# Tuning a nanobody against an iron-molybdenum cofactor biosynthesis protein

The target was a dinitrogenase iron-molybdenum cofactor biosynthesis protein from Methanomicrobiales.

Target sequence: MRICITSKGTDPQDPVEERFGRSPYFLIIDQKTGKWTAVTNPVAADVGGVGPRAAQLLVDNDVSVVITGNVGGNARTALESAGIDVFLVREAATAASAYELYQKGSLQPLF

Starting nanobody, numbered sequentially rather than by an antibody scheme: QVQLVESGGGLVQAGGSLRLSCVVSGSIPRLGFVGWYRQAPGKQRELVAAILSNDGTFYVDSVKGRFTISKDNAKKTVYLQMNSLKPEDTADYFCNLLDSVGEIIDVWGQGTQVTVSS

Predicted structure:
Amino acid sequence: MRICITSKGTDPQDPVEERFGRSPYFLIIDQKTGKWTAVTNPVAADVGGVGPRAAQLLVDNDVSVVITGNVGGNARTALESAGIDVFLVREAATAASAYELYQKGSLQPLF
Amino acid sequence: QVQLVESGGGLVQAGGSLRLSCVVSGSIPRLGFVGWYRQAPGKQRELVAAILSNDGTFYVDSVKGRFTISKDNAKKTVYLQMNSLKPEDTADYFCNLLDSVGEIIDVWGQGTQVTVSS
């Protein structure tokens, strides 16, 4: 399973980015290998449709779960129809700590 | 190179229907994300509907229930069925292809005009 955390940087110790569609980076961890991959979000600065276009980037990277601070209505709709689960995080400083909370079952799903 | 050609626009009375087509030509391995955007005079281009490579769909609230996006992978064509058209749907409609597997492809068509008269 590949899990994405929205991040301000390319390192798992960089701060979480609260916004999904305009997140500059997607940090993806493969649960089987423990390997982190950083993906630049080329649509972060687009004038419109950032949520649905960002959802496509996650589909292209075989992401099944995204952990983020908030998701706008358009992005939520796109993620749901793409089959990507969303978990919200409020108090994690880094992508690595957000992932730890997810592993412990401490995050709430967005439904 | 990848090119997009829109067609199916025209003049229609309020309450009428139109079907837009976006034909993708050139060397691509598959249809990625395809979005229909619209731009009215003096306004910014806005996303209206999209279909993702895994068939997930998105619609803005103002068209939900009236517009349907679909694709035909064999013909490399994406359709926008527009029903119950309103004067506020009047705009130039553009399709956009986004594919981020490998080198990024982000291309636009030249547009097709839809005019809805009252």

Every structure and verdict here rests on computed predictions, not on measurements.

## Round 1: Arg30→Lys, Gly56→Glu and Phe58→Tyr

Together, Arg30→Lys, Gly56→Glu and Phe58→Tyr were predicted to diminish binding sharply, so the starting design remained the template. Glu56 rested against target Ser81, and Tyr58 added a hydrogen bond to target Asn74. However, Lys30 lost arginine's salt bridge to target Asp60, while binder Leu52 and Asn54 let go of target Ala55 and Ala82, respectively. No single mutation could be blamed.

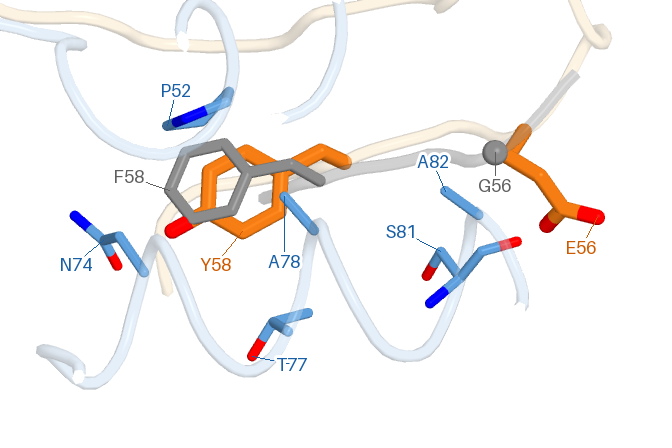
Phe58→Tyr and Gly56→Glu near target Asn74, Thr77 and Ser81, with old side chains gray, new ones orange and target residues blue. Each close-up shows one of several predicted models, with close polar atoms joined by dashes; the description keeps to bonds found in a majority of the models.

## Round 2: Asn96→Gly

Asn96→Gly, in CDR3, was expected to hurt badly. Removing the side chain erased a hydrogen bond to target Arg53. Further along the loop, Ser100 and Val101 each lost a contact with target Asp60, suggesting that the asparagine also helped position CDR3.

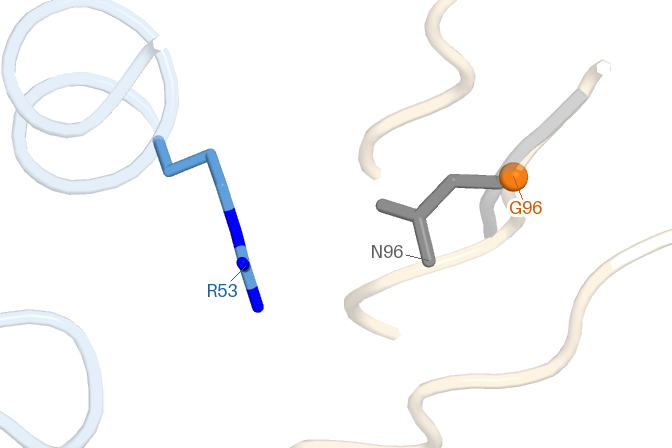
Asn96→Gly beside target Arg53.

## Round 3: Phe58→Trp

The predicted effect of Phe58→Trp, in CDR2, was strongly negative. Tryptophan kept the packing against target Pro52, Asn74 and Thr77, reached Ala78 and hydrogen-bonded to the Asn74 backbone. But the nanobody shifted, breaking the bonds from its Asn96 to target Arg53 and from its Ser100 backbone to target Asp60. The larger ring apparently fitted only at CDR3's expense.

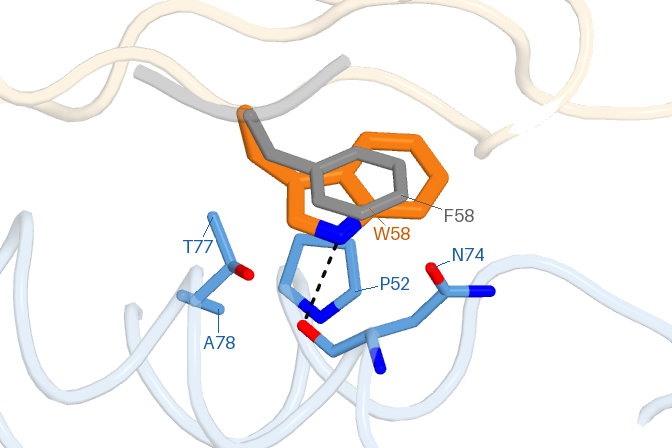
Phe58→Trp among target Pro52, Asn74, Thr77 and Ala78.

## Round 4: Ser53→Glu

With Ser53→Glu in CDR2, the nanobody was predicted to bind far worse. Serine had held target Gln56 through two hydrogen bonds, and only the backbone one survived. Glutamate also brought a negative charge close to target Asp60, probably adding repulsion.

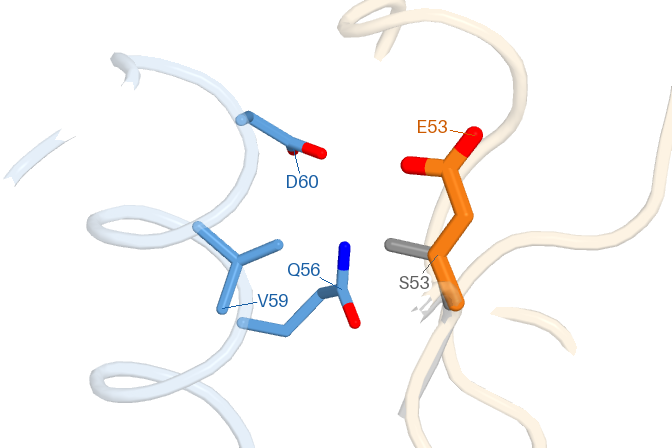
Ser53→Glu near target Gln56, Val59 and Asp60.

## Round 5: Leu52→Thr

Leu52→Thr was expected to hurt binding severely. This CDR2 leucine had lain against Ala55 and Gln56 on a target helix, and without it no reliable binding arrangement emerged. Threonine may have been too short and polar to cover that surface.

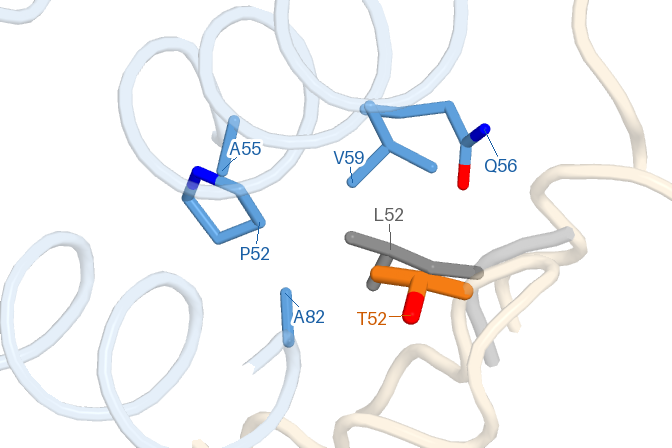
Leu52→Thr with target Pro52, Ala55, Gln56 and Ala82.

## Round 6: Phe33→Asp

Phe33→Asp, in CDR1, had a large negative predicted effect. The ring had covered target Pro52, Arg53 and Gln56, whereas the variant could not be placed with any certainty. Even with an arginine nearby, trading nonpolar packing for a small, charged group was probably costly.

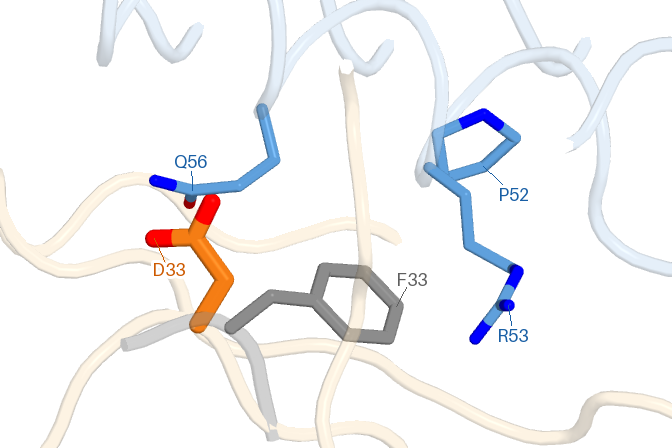
Phe33→Asp, overlaid on the template's pose, with target Pro52, Arg53 and Gln56.

## Round 7: Leu98→Phe

Leu98→Phe, in CDR3, was predicted to boost binding, and this variant became the template. Leucine had packed only against target Arg53, while phenylalanine also reached Val43 and Gln56. A broad, flat ring likely filled space that leucine had left open.

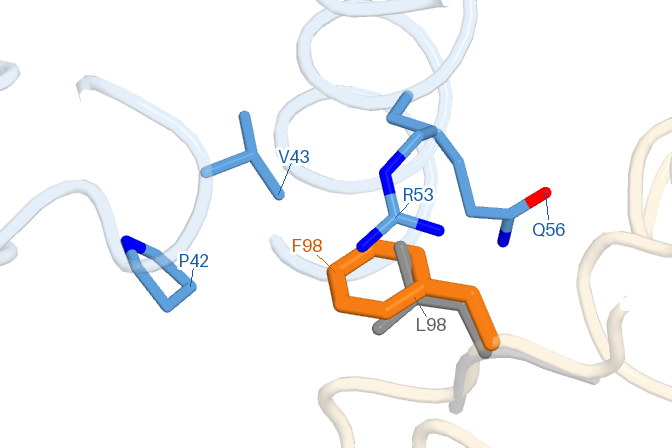
Leu98→Phe among target Val43, Arg53 and Gln56.

## Round 8: Asn54→Arg, Phe98→Pro and Asp106→Glu

A variant combining Asn54→Arg, Phe98→Pro and Asp106→Glu was predicted to bind far worse than the new template. It gave no trustworthy pose. Previously, binder Asn54 had touched target Val59 and hydrogen-bonded to the Ala82 backbone, and binder Asp106 had formed a salt bridge with target Arg53. Proline also removed the newly gained ring, so any of the three could have been responsible.

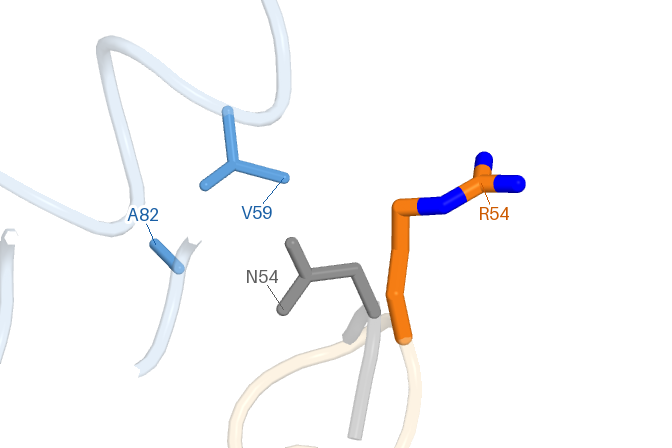
Asn54→Arg near target Val59 and Ala82.

## Round 9: Ser53→Pro, Asn54→Val and Asp106→Phe

Ser53→Pro, Asn54→Val and Asp106→Phe were jointly expected to hurt a great deal. Again, the modelled complex was too uncertain to interpret. The original polar residues had bonded to target Gln56, Ala82 and Arg53, respectively, and nonpolar replacements plausibly suited those roles poorly, though their effects could not be separated.

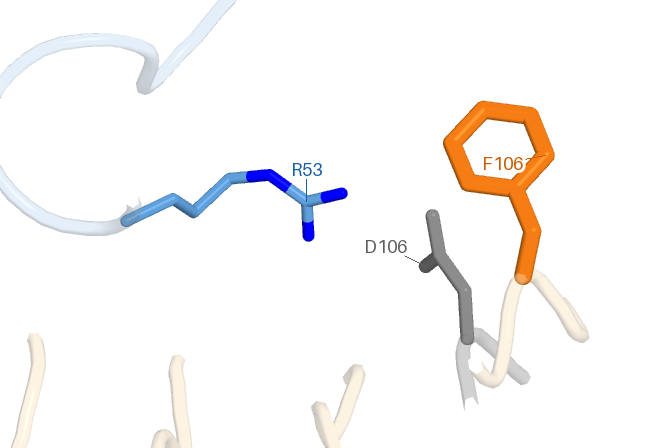
Asp106→Phe, overlaid on the template's pose, beside target Arg53.

## Round 10: Ser100→Phe

The predicted effect of Ser100→Phe, in CDR3, was negative. The ring found new packing against target Val39, Pro42 and Leu57, but both the backbone and side-chain hydrogen bonds to target Asp60 disappeared. Extra hydrophobic contact seemingly could not repay the loss of that anchor.

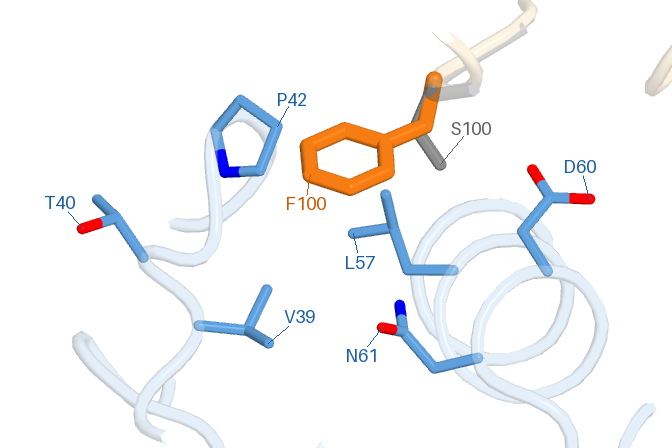
Ser100→Phe with target Val39, Pro42, Leu57 and Asp60.

## Round 11: Leu52→Phe

Leu52→Phe was expected to help, and it joined Phe98 in the template. Phenylalanine kept leucine's contacts with target Ala55 and Gln56 and added target Pro52, Ala78 and Ala82. These small alanines probably left a nonpolar hollow between helices that a ring filled more completely.

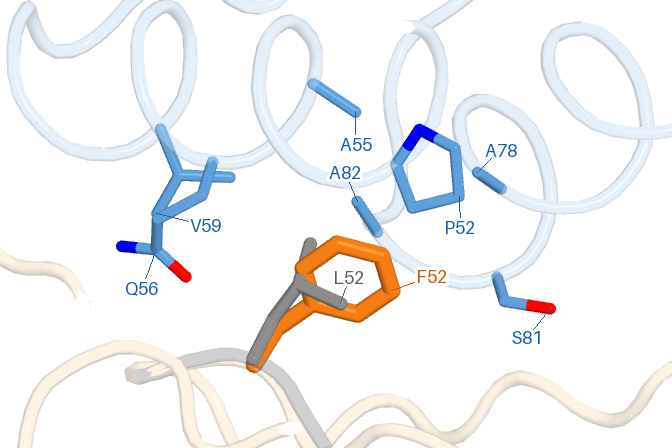
Leu52→Phe among target Pro52, Ala55, Gln56, Ala78 and Ala82.

## Round 12: Phe98→Tyr

Phe98→Tyr was predicted to diminish binding. Tyrosine still lay against target Val43 and Arg53 but no longer against Gln56. Binder Asp106 moved clear of the like-charged target Asp46, without rescuing the result. The hydroxyl, which gained no hydrogen bond to the target, may have been awkward to accommodate.

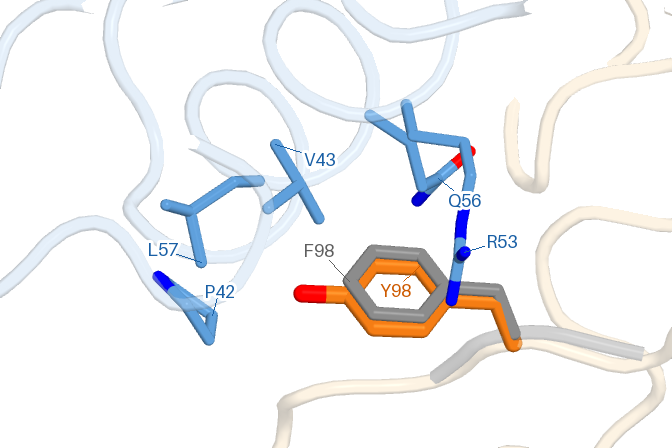
Phe98→Tyr near target Val43, Arg53 and Gln56.

## Round 13: Phe33→Leu, Asp99→Gly and Ser100→Gly

With Phe33→Leu, Asp99→Gly and Ser100→Gly, the nanobody was predicted to bind better, and all three entered the template. Leu33 preserved the packing against target Pro52, Arg53 and Gln56. Gly99 removed a negative charge beside target Asp60, while Gly100 gave up serine's side-chain bond to that residue but kept the backbone one. Binder Phe98 also traded target Gln56 for Leu57. Relief of repulsion was a plausible explanation, but none of these mutations was tested alone.

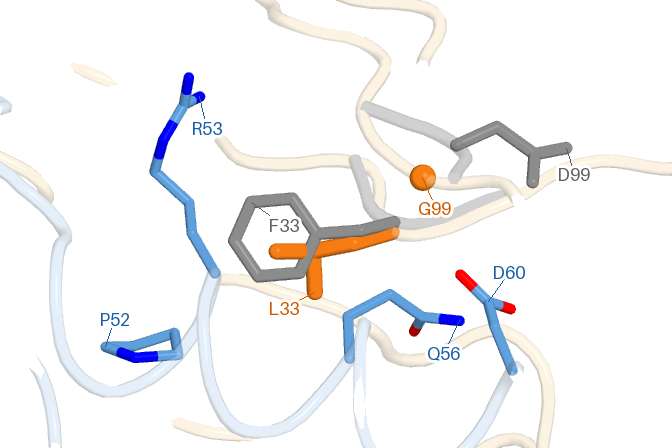
Phe33→Leu and Asp99→Gly with target Pro52, Arg53, Gln56 and Asp60.

## Round 14: Ser53→Asn

Ser53→Asn was expected to hurt. Asparagine hydrogen-bonded to both Gln56 and Asp60 on the target, yet the backbone bond to Gln56 was lost. The smaller serine may have let CDR2 sit in a more favorable position.

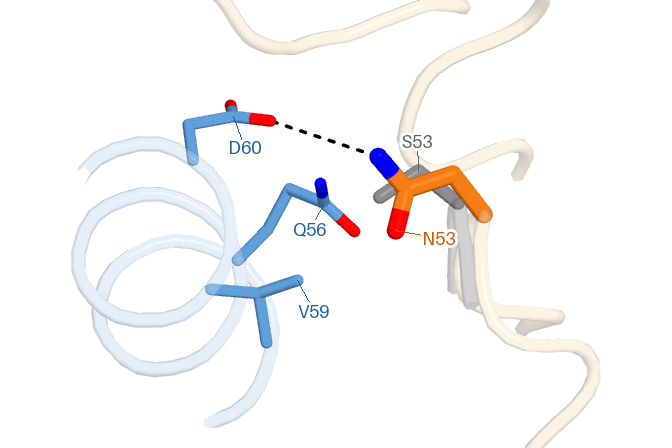
Ser53→Asn beside target Gln56, Val59 and Asp60.

## Round 15: Ser53→Gly, Gly56→Thr and Ile104→Lys

For Ser53→Gly, Gly56→Thr and Ile104→Lys together, the predicted effect was strongly negative. Gly53 only grazed target Gln56, forfeiting both hydrogen bonds. Lys104 lost isoleucine's faint contact with target Pro42 and Leu57, and binder Val101 came off target Asp60. Thr56 gained packing and a hydrogen bond at target Ser81, and binder Phe98 regained target Gln56, but the combined losses apparently outweighed these gains.

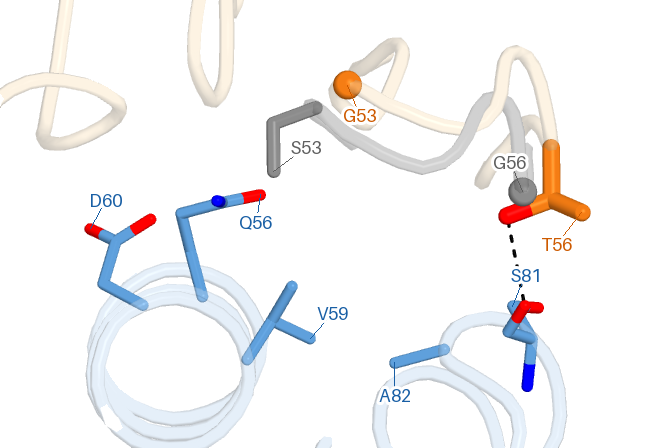
Ser53→Gly and Gly56→Thr near target Gln56, Asp60 and Ser81.

## Round 16: Phe52→Tyr

Phe52→Tyr left predicted binding about the same, so the template kept phenylalanine. Tyrosine retained most of the packing and added hydrogen bonds to target Ser81 and the Ala78 backbone. Meanwhile, binder Thr57 lost its backbone bond to target Ser81, and binder Phe58 slipped off target Asn74. The changes seemed to cancel.

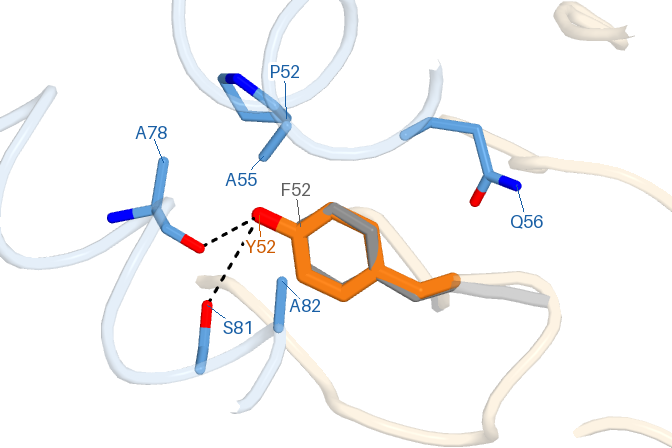
Phe52→Tyr among target Ala55, Ala78, Ser81 and Ala82.

## Round 17: Phe52→Asp

Phe52→Asp was predicted to diminish binding greatly. The ring's extensive packing dwindled to glancing contact with target Gln56, Ser81 and Ala82. Binder Asn54 lost its bond to target Ala82, and binder Phe58 left target Ala78, although binder Ile104 settled against target Pro42 and Leu57. A short, charged side chain was likely a poor match for this alanine-rich patch.

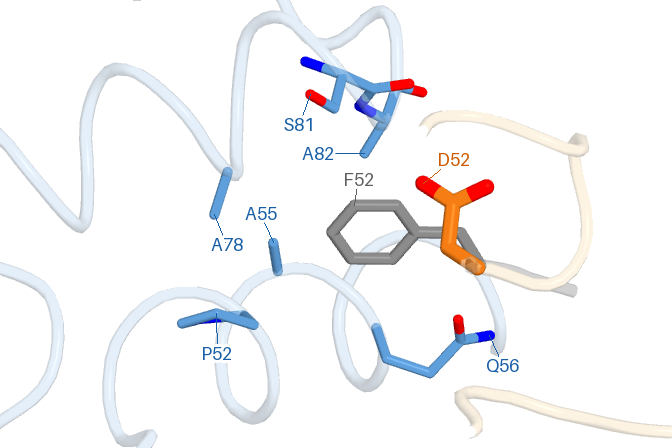
Phe52→Asp with target Gln56, Ala78, Ser81 and Ala82.

## The final design

The best design came from round 13 and carried Phe33→Leu, Leu52→Phe, Leu98→Phe, Asp99→Gly and Ser100→Gly. It was predicted to bind far better than the starting nanobody, with a confidently modelled interface.

Final sequence: QVQLVESGGGLVQAGGSLRLSCVVSGSIPRLGLVGWYRQAPGKQRELVAAIFSNDGTFYVDSVKGRFTISKDNAKKTVYLQMNSLKPEDTADYFCNLFGGVGEIIDVWGQGTQVTVSS

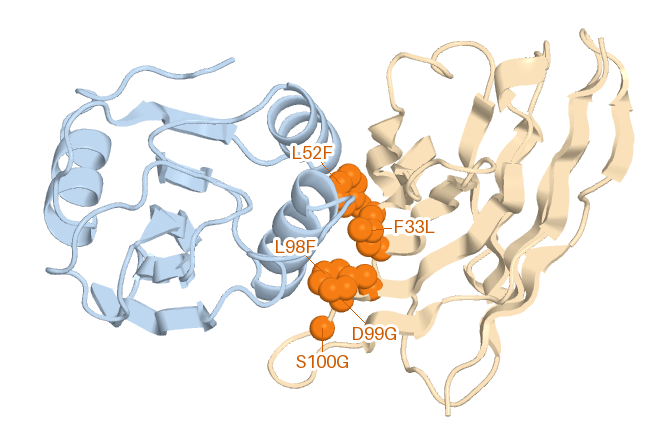
The final complex, with the target pale blue, the binder pale orange and side chains that differ from the start as orange spheres.

## What this target wants

The predictions favored aromatic rings at two binder positions. At 52, phenylalanine or tyrosine covered the target's alanine-rich helical patch. At 98, phenylalanine beat both leucine and tyrosine beside target Val43 and Arg53. Further nonpolar packing around target Pro52 came from binder Phe58, the unvaried framework Leu47, and leucine or phenylalanine at 33.

They also favored keeping the binder's polar anchors: Ser53 on target Gln56, Asn96 on target Arg53, and a small residue at 100 with its backbone bonded to target Asp60. Binder Asn54, Thr57, Val101 and Asp106 made supporting contacts, though none was tested individually.

The predictions argued against aspartate at binder positions 33 and 52, threonine at 52, extra bulk at 58 or 100, and probably negative charge near target Asp60. New contacts generally did not pay when they displaced existing backbone hydrogen bonds.